# Side-chain swaps in a nanobody against a DUF4426 domain protein

The target is a DUF4426 domain-containing protein from Gammaproteobacteria, possibly just one domain of it.

Target sequence: MSKFFLVNLIASIMLFSLPSQAEQKAQLGNYEVHYVAFNSTFIPAEVAKIYGLQRSRYNGLINITVLDSKSANKTPVAVNISGTARNLIGNQKNLEFKEIREGESIYYIAELRHSNEETFRFKLTIDDGKSQQLLEFQQKFYVD

Starting nanobody (VHH), numbered sequentially along the chain: EVQLVESGGGLVQAGGSLRLSCVASGITYPPLFMAWYRQPPGNERDWVATIFGSKTFYADSVKGRFTVSRDNAKNTLYLQMNSLEPEDTATYYCWDLFSQIWGQGTLVTVSS

The predicted pose of the binder on its target:
Amino acid sequence: MSKFFLVNLIASIMLFSLPSQAEQKAQLGNYEVHYVAFNSTFIPAEVAKIYGLQRSRYNGLINITVLDSKSANKTPVAVNISGTARNLIGNQKNLEFKEIREGESIYYIAELRHSNEETFRFKLTIDDGKSQQLLEFQQKFYVD
Amino acid sequence: EVQLVESGGGLVQAGGSLRLSCVASGITYPPLFMAWYRQPPGNERDWVATIFGSKTFYADSVKGRFTVSRDNAKNTLYLQMNSLEPEDTATYYCWDLFSQIWGQGTLVTVSS
């Protein structure tokens, strides 16, 4: 009885302490979808100019990459991405994703203006023309 | 778990060359954006070079002297540094967009 309870407690602690794996990804249908958010100030000015991105400590970037998980080399897939970001007090913003192709890679980048320590819940639809997949995640942004 | 480990730093005389490596482990995807930064002693971290897909970008202070490249089969980012100057003395850091992880850094010291 006590040994079983202790094992369950340890398992619960391990679930809550899941390592902060830096990689943010989801398996959605036949796709492996990578998602990350970061400050626009990490983008060099030349890159921002080429792709029409605004560099500002109040401007965050969201990158989405869609890979065919069934291909041997996880080939990038062109998709349509739409969706919203909603902060914790309920304000909602529509996201506009720009497609960026570099070599054989395909990237989707959206801009999001934010305040310091503002948290957004994202709801994104990924549409490959045959099916739609829903991606949901939460991200806190900082002004530094 | 993604980890970045820089190596190749050391002491070199002005005019010399070094090649830095950043080995990424735990990556299961093609990197979108990787960069080199450097922090001179007592100063803020400065951008050095970026590889973004197939394109490379450089800070004005290193253009023509430094080359960033990537070997995806080895999950390794390189920085070839030629014609080194004392002003290039810094701890050099690798950064990966997807993981949001910094490496621990490798010290480069350029003596006059």
């Amino acid at each position: 009885m006590s040994k079983f309870f202790l094992v369950n407690l340890i398992a619960s602690i391990m679930l809550f302490s899941l390592p902060s794996q830096a990689e943010q990804k989801a398996q959605l249908g036949n796709y492996e979808v990578h998602y990350v958010a970061f400050n626009s100030t990490f983008i060099p000015a030349e890159v921002a100019k080429i792709y029409g991105l605004q560099r500002s400590r109040y401007n965050g970037l969201i990158n989405i990459t869609v890979l065919d998980s069934k291909s041997a080399n996880k080939t990038p897939v062109a998709v349509n991405i739409s969706g919203t970001a909603r902060n914790l007090i309920g304000n909602q913003k529509n996201l506009e994703f720009k497609e960026i192709r570099e070599g054989e890679s395909i990237y989707y980048i959206a801009e999001l203006r934010h305040s310091n320590e503002e948290t957004f819940r994202f709801k994104l639809t990924i549409d490959d023309g045959k099916s739609q997949q829903l991606l949901e995640f939460q991200q806190k942004f900082y002004v530094d | 778990e993604v980890q970045l480990v820089e190596s190749g730093g050391g002491l070199v005389q002005a005019g010399g060359s070094l090649r830095l490596s950043c080995v990424a482990s735990g990556i299961t995807y093609p990197p979108l954006f990787m960069a080199w930064y450097r922090q001179p002693p007592g100063n803020e971290r400065d951008w050095v070079a970026t590889i973004f897909g197939s394109k490379t970008f450089y800070a004005d202070s290193v253009k023509g002297r430094f080359t960033v490249s990537r070997d995806n089969a080895k999950n390794t980012l390189y920085l070839q540094m030629n014609s080194l100057e004392p002003e290039d003395t810094a701890t050099y850091y690798c950064w990966d967009l997807f993981s949001q992880i910094w490496g621990q850094g490798t010290l480069v010291t350029v003596s006059s």

All structures and binding changes here are computed predictions, and none has been confirmed by measurement.

## Step 1: G53M

Gly53, in the binder's CDR2, only grazes the target's Glu102. Introduced into this binder, G53M is predicted to be a neutral change for binding, so the starting design stays.

The methionine reaches the target's Tyr51, Ile100, Glu102, Tyr107 and Ile109, and the pose shifts, giving the binder's Leu32, Phe33 and Phe52 new partners. Those extra contacts may just offset the cost of rearranging.

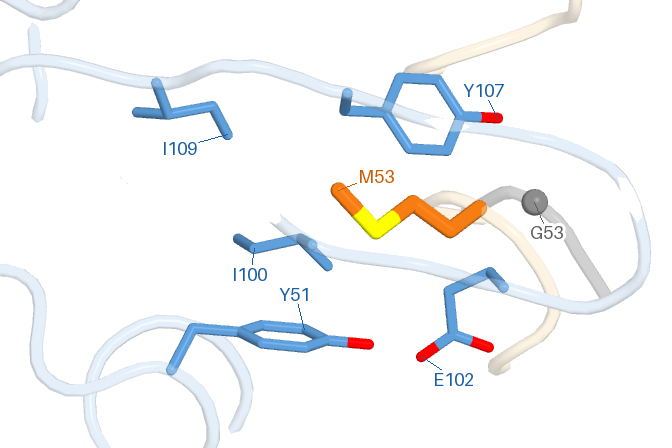
G53M, with the old residue in gray, the new side chain in orange, and the target's Tyr51, Ile100, Glu102, Tyr107 and Ile109 in blue. Here and below, any dashes link polar atoms that lie close in one sampled model; the description keeps to bonds found in a majority of the models.

## Step 2: T28S and L32S

In the binder's CDR1, Thr28 hydrogen-bonds to the target's Glu23, and Leu32 rests against the target's Tyr107. The predicted binding outcome for the pair, compared with the starting design, is a gain, and both swaps are carried forward.

Ser28 hydrogen-bonds to the target's His34, and Ser32 to its Ser105 and Tyr107. The binder's Phe98 also gains contact with that tyrosine, while its Tyr29 trades the target's Glu23 for Leu67. Small hydroxyl side chains plausibly suit these polar partners and let the loops settle, though neither swap is tested alone.

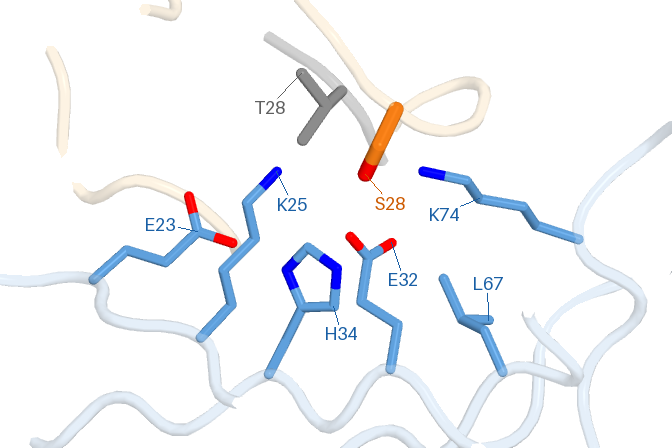
T28S with the target's Glu23, Lys25, Glu32 and His34.

## Step 3: W95F

The binder's Trp95, at the base of CDR3, lies against the target's Phe42. Upon W95F, the complex is predicted to form more readily, making this the best design so far.

Phe95 keeps the same partner, and the binder's Phe33 recovers a contact with the target's Pro44 that it lost in step 2. The smaller ring probably preserves the aromatic pairing while letting its neighbors sit closer.

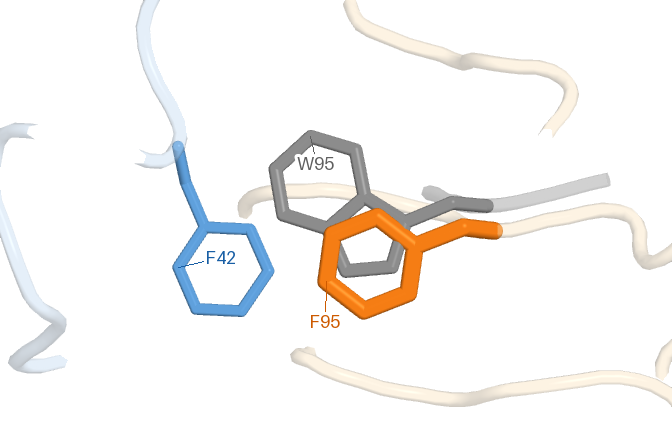
W95F beside the target's Phe42.

## Step 4: S28T, Y29F and F57I

In the current model, the binder's Ser28 hydrogen-bonds to the target's Glu23 and Lys25, and its Tyr29 touches the target's His34, Thr65 and Leu67. Phe57, in CDR2, covers Glu46, Val47 and Ile50 on a target helix. With these swaps, the binder is predicted to bind much less tightly, and they are dropped.

Thr28 only brushes its surroundings, Phe29 keeps just the target's His34, and Ile57 no longer reaches the target's Ile50. Each position gives something up, so the blame can't be assigned to any one.

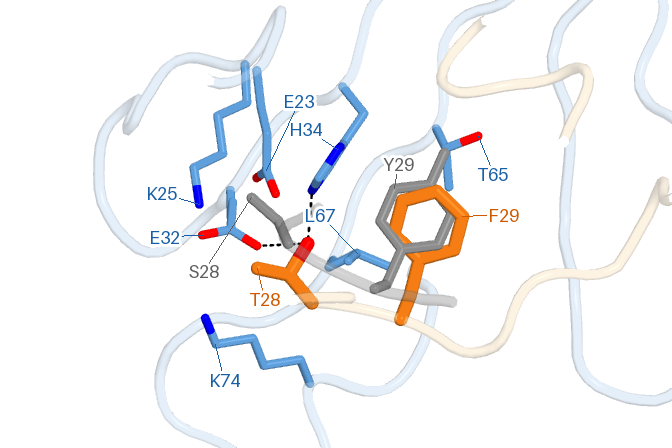
S28T and Y29F near the target's Glu23, Lys25, His34, Thr65 and Leu67.

## Step 5: L97F

Leu97, in the binder's CDR3, touches both Phe38 and Phe42 of the target. Introduced into the best design so far, L97F is a major predicted setback for binding, so leucine stays.

Phe97 holds only the target's Phe42. Meanwhile, the binder's Phe95 loses that same residue, and its Phe98 loses the target's Phe38. A rigid ring seems to crowd a cluster that leucine fits neatly, even though both side chains are hydrophobic.

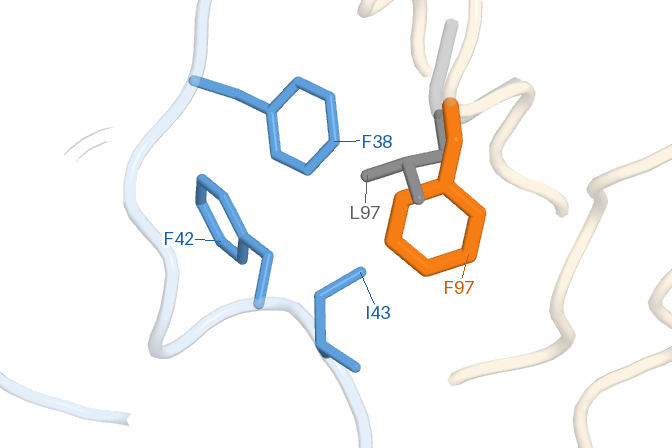
L97F with the target's Phe38, Phe42 and Ile43.

## Step 6: F52I

The binder's Phe52, in CDR2, contacts the target's Val47, Tyr51, Ile100, Glu102 and Tyr107. The computed binding outcome for F52I, against the best design so far, is a wash, and the swap is not kept here.

Ile52 retains only the target's Val47 and Glu102, and the binder's Ser32 loses its hydrogen bond to the target's Tyr107. The ring's wider reach is apparently dispensable when a smaller nonpolar side chain still covers the valine.

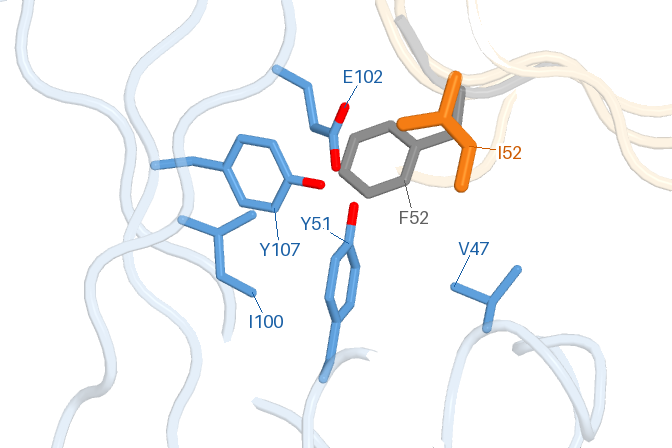
F52I with the target's Val47, Tyr51, Ile100, Glu102 and Tyr107.

## Step 7: S54R, F57H and L97R

The binder's Ser54, in CDR2, skims the target's Glu102. Its Phe57 lies along the target's Glu46, Val47 and Ile50, and its Leu97 meets the target's Phe38 and Phe42. Upon these swaps, the complex is predicted to form far less readily, and all are discarded.

The model gives no reliable placement for the binder, so there are no new contacts to interpret. Putting a charge among phenylalanines and a more polar ring on a largely hydrophobic helix face could both be costly, but that is inference from chemistry alone.

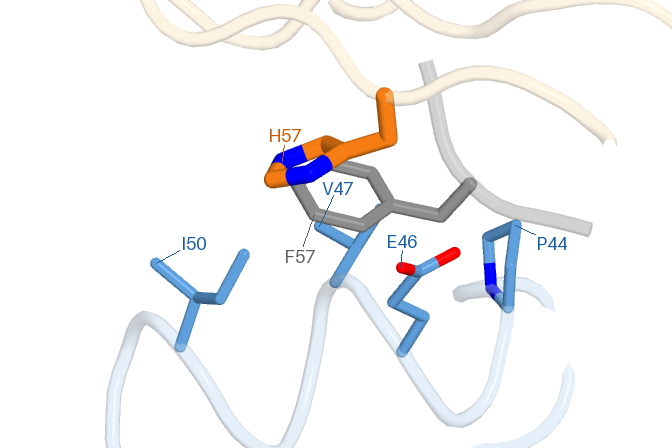
F57H with the target's Pro44, Glu46, Val47 and Ile50.

## Step 8: F57Y, L97V and F98W

Alongside the binder's Phe57 on the helix and Leu97 by the phenylalanines, this step changes Phe98 in CDR3, which touches the target's Val36, Phe38, Asn63, Tyr107 and Ile109. With these swaps, the binder appears in the model to bind less tightly, so none is kept.

Tyr57 loses the target's Ile50, and the shorter Val97 loses the target's Phe42. Trp98 gains a hydrogen bond to the target's Tyr107 but gives up Val36. The salt bridge from the binder's Lys55 to the target's Glu102 also disappears. Together these losses likely outweigh the new bond.

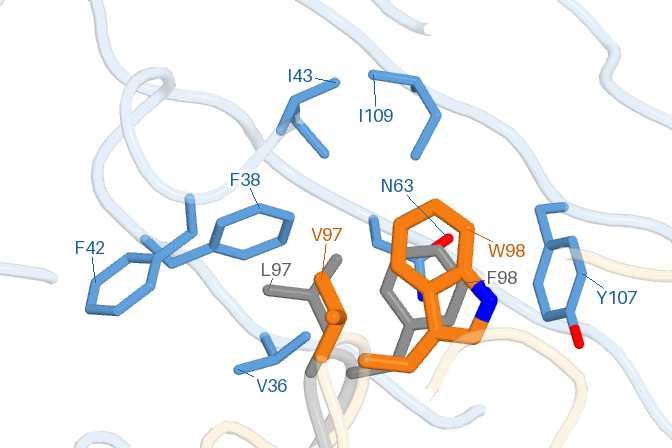
F98W and L97V with the target's Val36, Phe38, Phe42, Asn63, Tyr107 and Ile109.

## Step 9: F52Y

This swap adds a hydroxyl to the binder's Phe52, which sits among the target's Val47, Tyr51, Ile100, Glu102 and Tyr107. Introduced into this binder, F52Y is predicted to be a severe setback for binding, and it is dropped.

Tyr52 loses the target's Val47 and Ile100, and the binder's Phe98 comes away from the target's Phe38 and Ile109. Since isoleucine is tolerated here, the likely trouble is extra length and a polar tip with no evident hydrogen-bond partner.

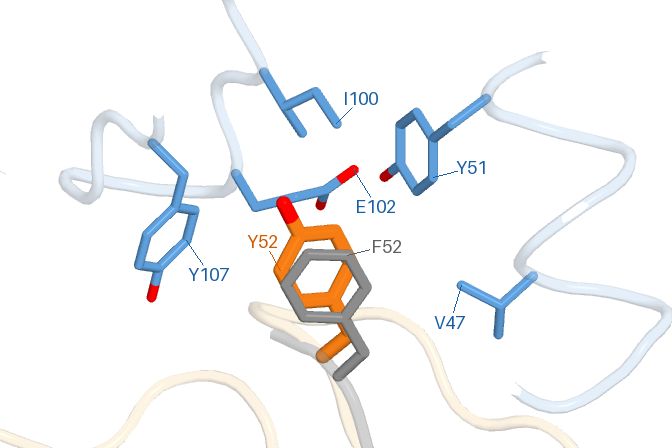
F52Y with the target's Val47, Tyr51, Ile100, Glu102 and Tyr107.

## Step 10: S54T

The binder's Ser54 makes only glancing contact with the target's Glu102. The predicted binding outcome for S54T is essentially no change, so the best design so far stands.

Thr54 is just as peripheral, and its added methyl group seems to find nothing to engage.

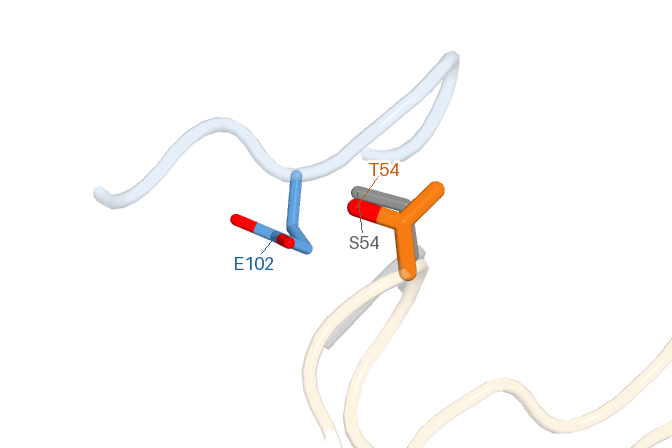
S54T near the target's Glu102.

## Step 11: F52I, K55R and S99R

The binder's Phe52 spans the patch around the target's Val47 and Tyr107, and its Lys55, in CDR2, forms a salt bridge with the target's Glu102. Ser99, in CDR3, has no consistent partner. Upon these swaps, the complex is predicted to form more readily, and all three are carried forward.

Ile52 again keeps the target's Val47 and Glu102. Arg55 preserves the salt bridge while also leaning on the target's Ile50, and Arg99 makes a new salt bridge to the target's Glu23. F52I alone was neutral in step 6, so the gain probably involves the arginines, whose long, positive side chains suit these glutamates. Their individual shares are unknown.

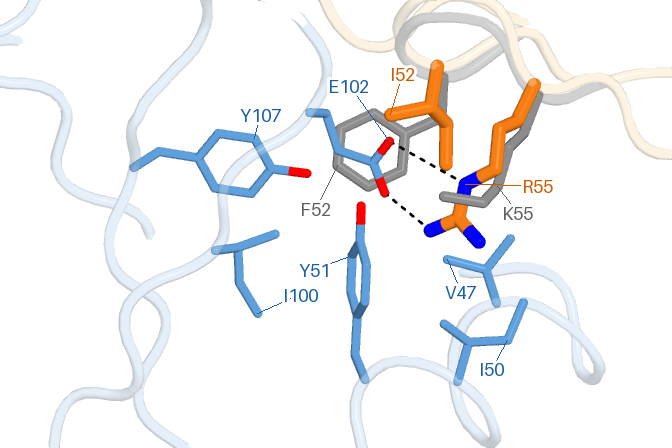
F52I and K55R with the target's Val47, Ile50, Tyr51, Glu102 and Tyr107.

## Step 12: F98P

The binder's Phe98 now sits against the target's Phe38, Asn63 and Tyr107. With F98P, the binder is expected to bind far less tightly, so phenylalanine stays.

Pro98 still touches the target's Tyr107 and makes a backbone hydrogen bond to its Asn63, but Phe38 is lost. The binder's Phe33 also leaves the target's Pro44. Proline probably fills the site poorly and constrains CDR3, and new contacts elsewhere don't compensate.

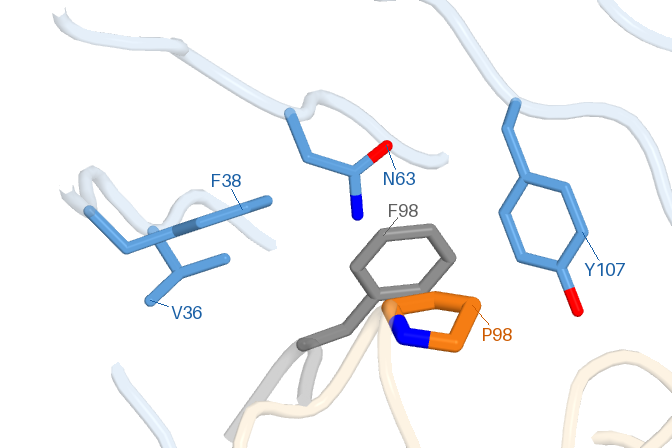
F98P with the target's Val36, Phe38, Asn63 and Tyr107.

## Step 13: F98Y and Q100I

In the binder's CDR3, Phe98 meets the target's Phe38, Asn63 and Tyr107, while Gln100 lies on the target's Val36 and Phe38. Introduced together, F98Y and Q100I are a large predicted setback for binding, and neither is kept.

Tyr98 hydrogen-bonds to the target's Thr65 and His34 backbone but leaves Phe38. The binder's Ile100 trades the target's Val36 for Phe42. Farther off, the binder's Phe33 and Thr50 both lose the target's Pro44, and Phe33 loses Val47 too. The new hydrogen bonds may come at the price of pulling the binder off its hydrophobic seat.

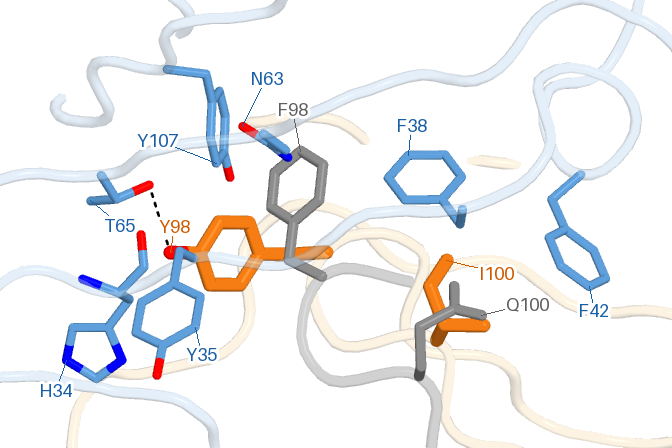
F98Y and Q100I with the target's His34, Phe38, Phe42, Asn63, Thr65 and Tyr107.

## Step 14: R55K, F95A and L97Y

The binder's Arg55 engages the target's Ile50 and Glu102. Its Phe95 and Leu97 share the target's Phe42, with Leu97 also touching Phe38. The computed binding outcome for these swaps, relative to the best design so far, is a loss, and they are set aside.

Lys55 keeps the salt bridge but not the target's Ile50, and Ala95 has no lasting contact. Tyr97 leaves the target's Phe38 and lies against its Phe42, Ile43 and Pro44, while the binder's Phe33 and Thr50 lose that proline. The tyrosine may partly use space freed by the alanine, without restoring the earlier fit.

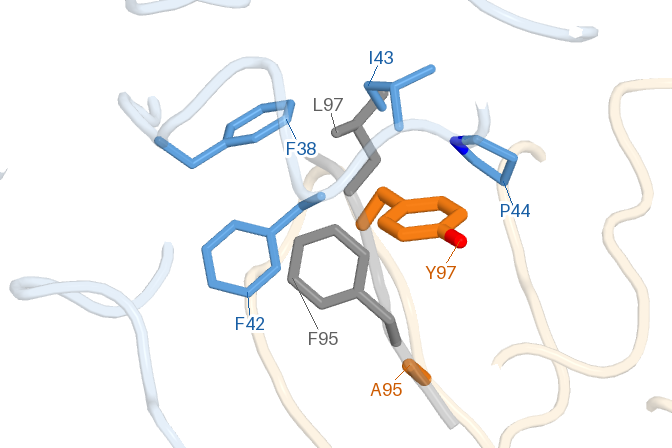
L97Y and F95A with the target's Phe38, Phe42, Ile43 and Pro44.

## Step 15: Y29W and F98Y

The binder's Tyr29 rests on the target's His34 and Leu67, and its Phe98 on the target's Phe38, Asn63 and Tyr107. Upon Y29W and F98Y, the complex is predicted to form much less readily, so both are dropped.

Trp29 keeps the same partners, but Tyr98 retains only the target's Asn63, and the binder's Phe33 again loses the target's Pro44 and Val47. The resemblance to step 13 casts suspicion on F98Y, although it is never tested alone.

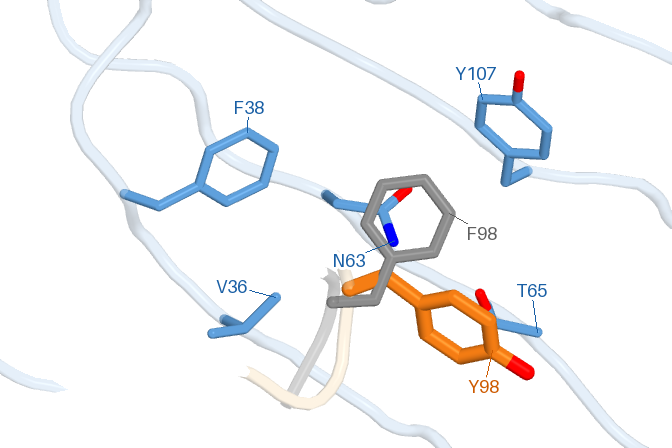
F98Y with the target's Val36, Phe38, Asn63, Thr65 and Tyr107.

## What this target wants from a binder

The overall best design comes from step 11 and carries T28S, L32S, F52I, K55R, W95F and S99R. It is predicted to bind far better than the starting nanobody, with a confidently modelled interface.

Final sequence: EVQLVESGGGLVQAGGSLRLSCVASGISYPPSFMAWYRQPPGNERDWVATIIGSRTFYADSVKGRFTVSRDNAKNTLYLQMNSLEPEDTATYYCFDLFRQIWGQGTLVTVSS

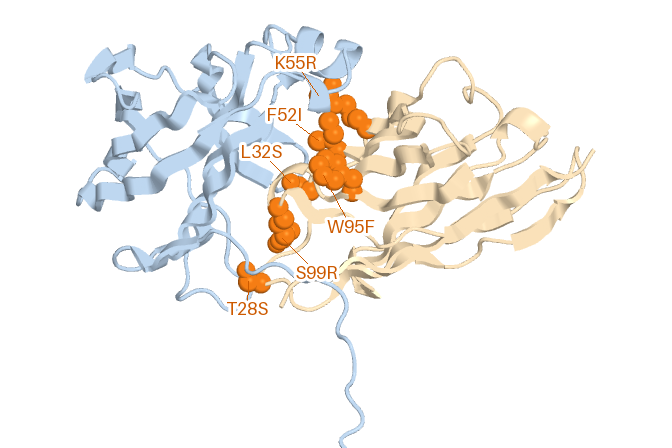
The final complex, with the target in pale blue, the binder in pale orange, and side chains that differ from the start as orange spheres.

The predictions favor a closely fitted hydrophobic center. The binder's Phe95, Leu97 and Phe98 gather around the target's Phe38 and Phe42, with Phe98 extending to its Asn63 and Tyr107. The binder's Phe33, Trp47 and Thr50 meet the target's Pro44, and its Phe57 covers the target helix at Glu46, Val47 and Ile50. Binder position 52 accepts either phenylalanine or isoleucine against the target's Val47.

Around that center, the models favor polar partners: serines at binder positions 28 and 32, and arginines at 55 and 99 facing the target's Glu102 and Glu23. Each pair arrives together, so the evidence supports the combinations. The binder's Tyr29, on the target's His34 and Leu67, is also worth keeping.

The clearest swaps to avoid are F52Y, L97F and F98P, each strongly disfavored on its own. Every design that replaces the binder's Phe57 or puts tyrosine at 98 also fares worse, though always alongside other changes. Overall, the predictions favor side chains that preserve the hydrophobic fit over those that add bulk or hydrogen bonds at its expense.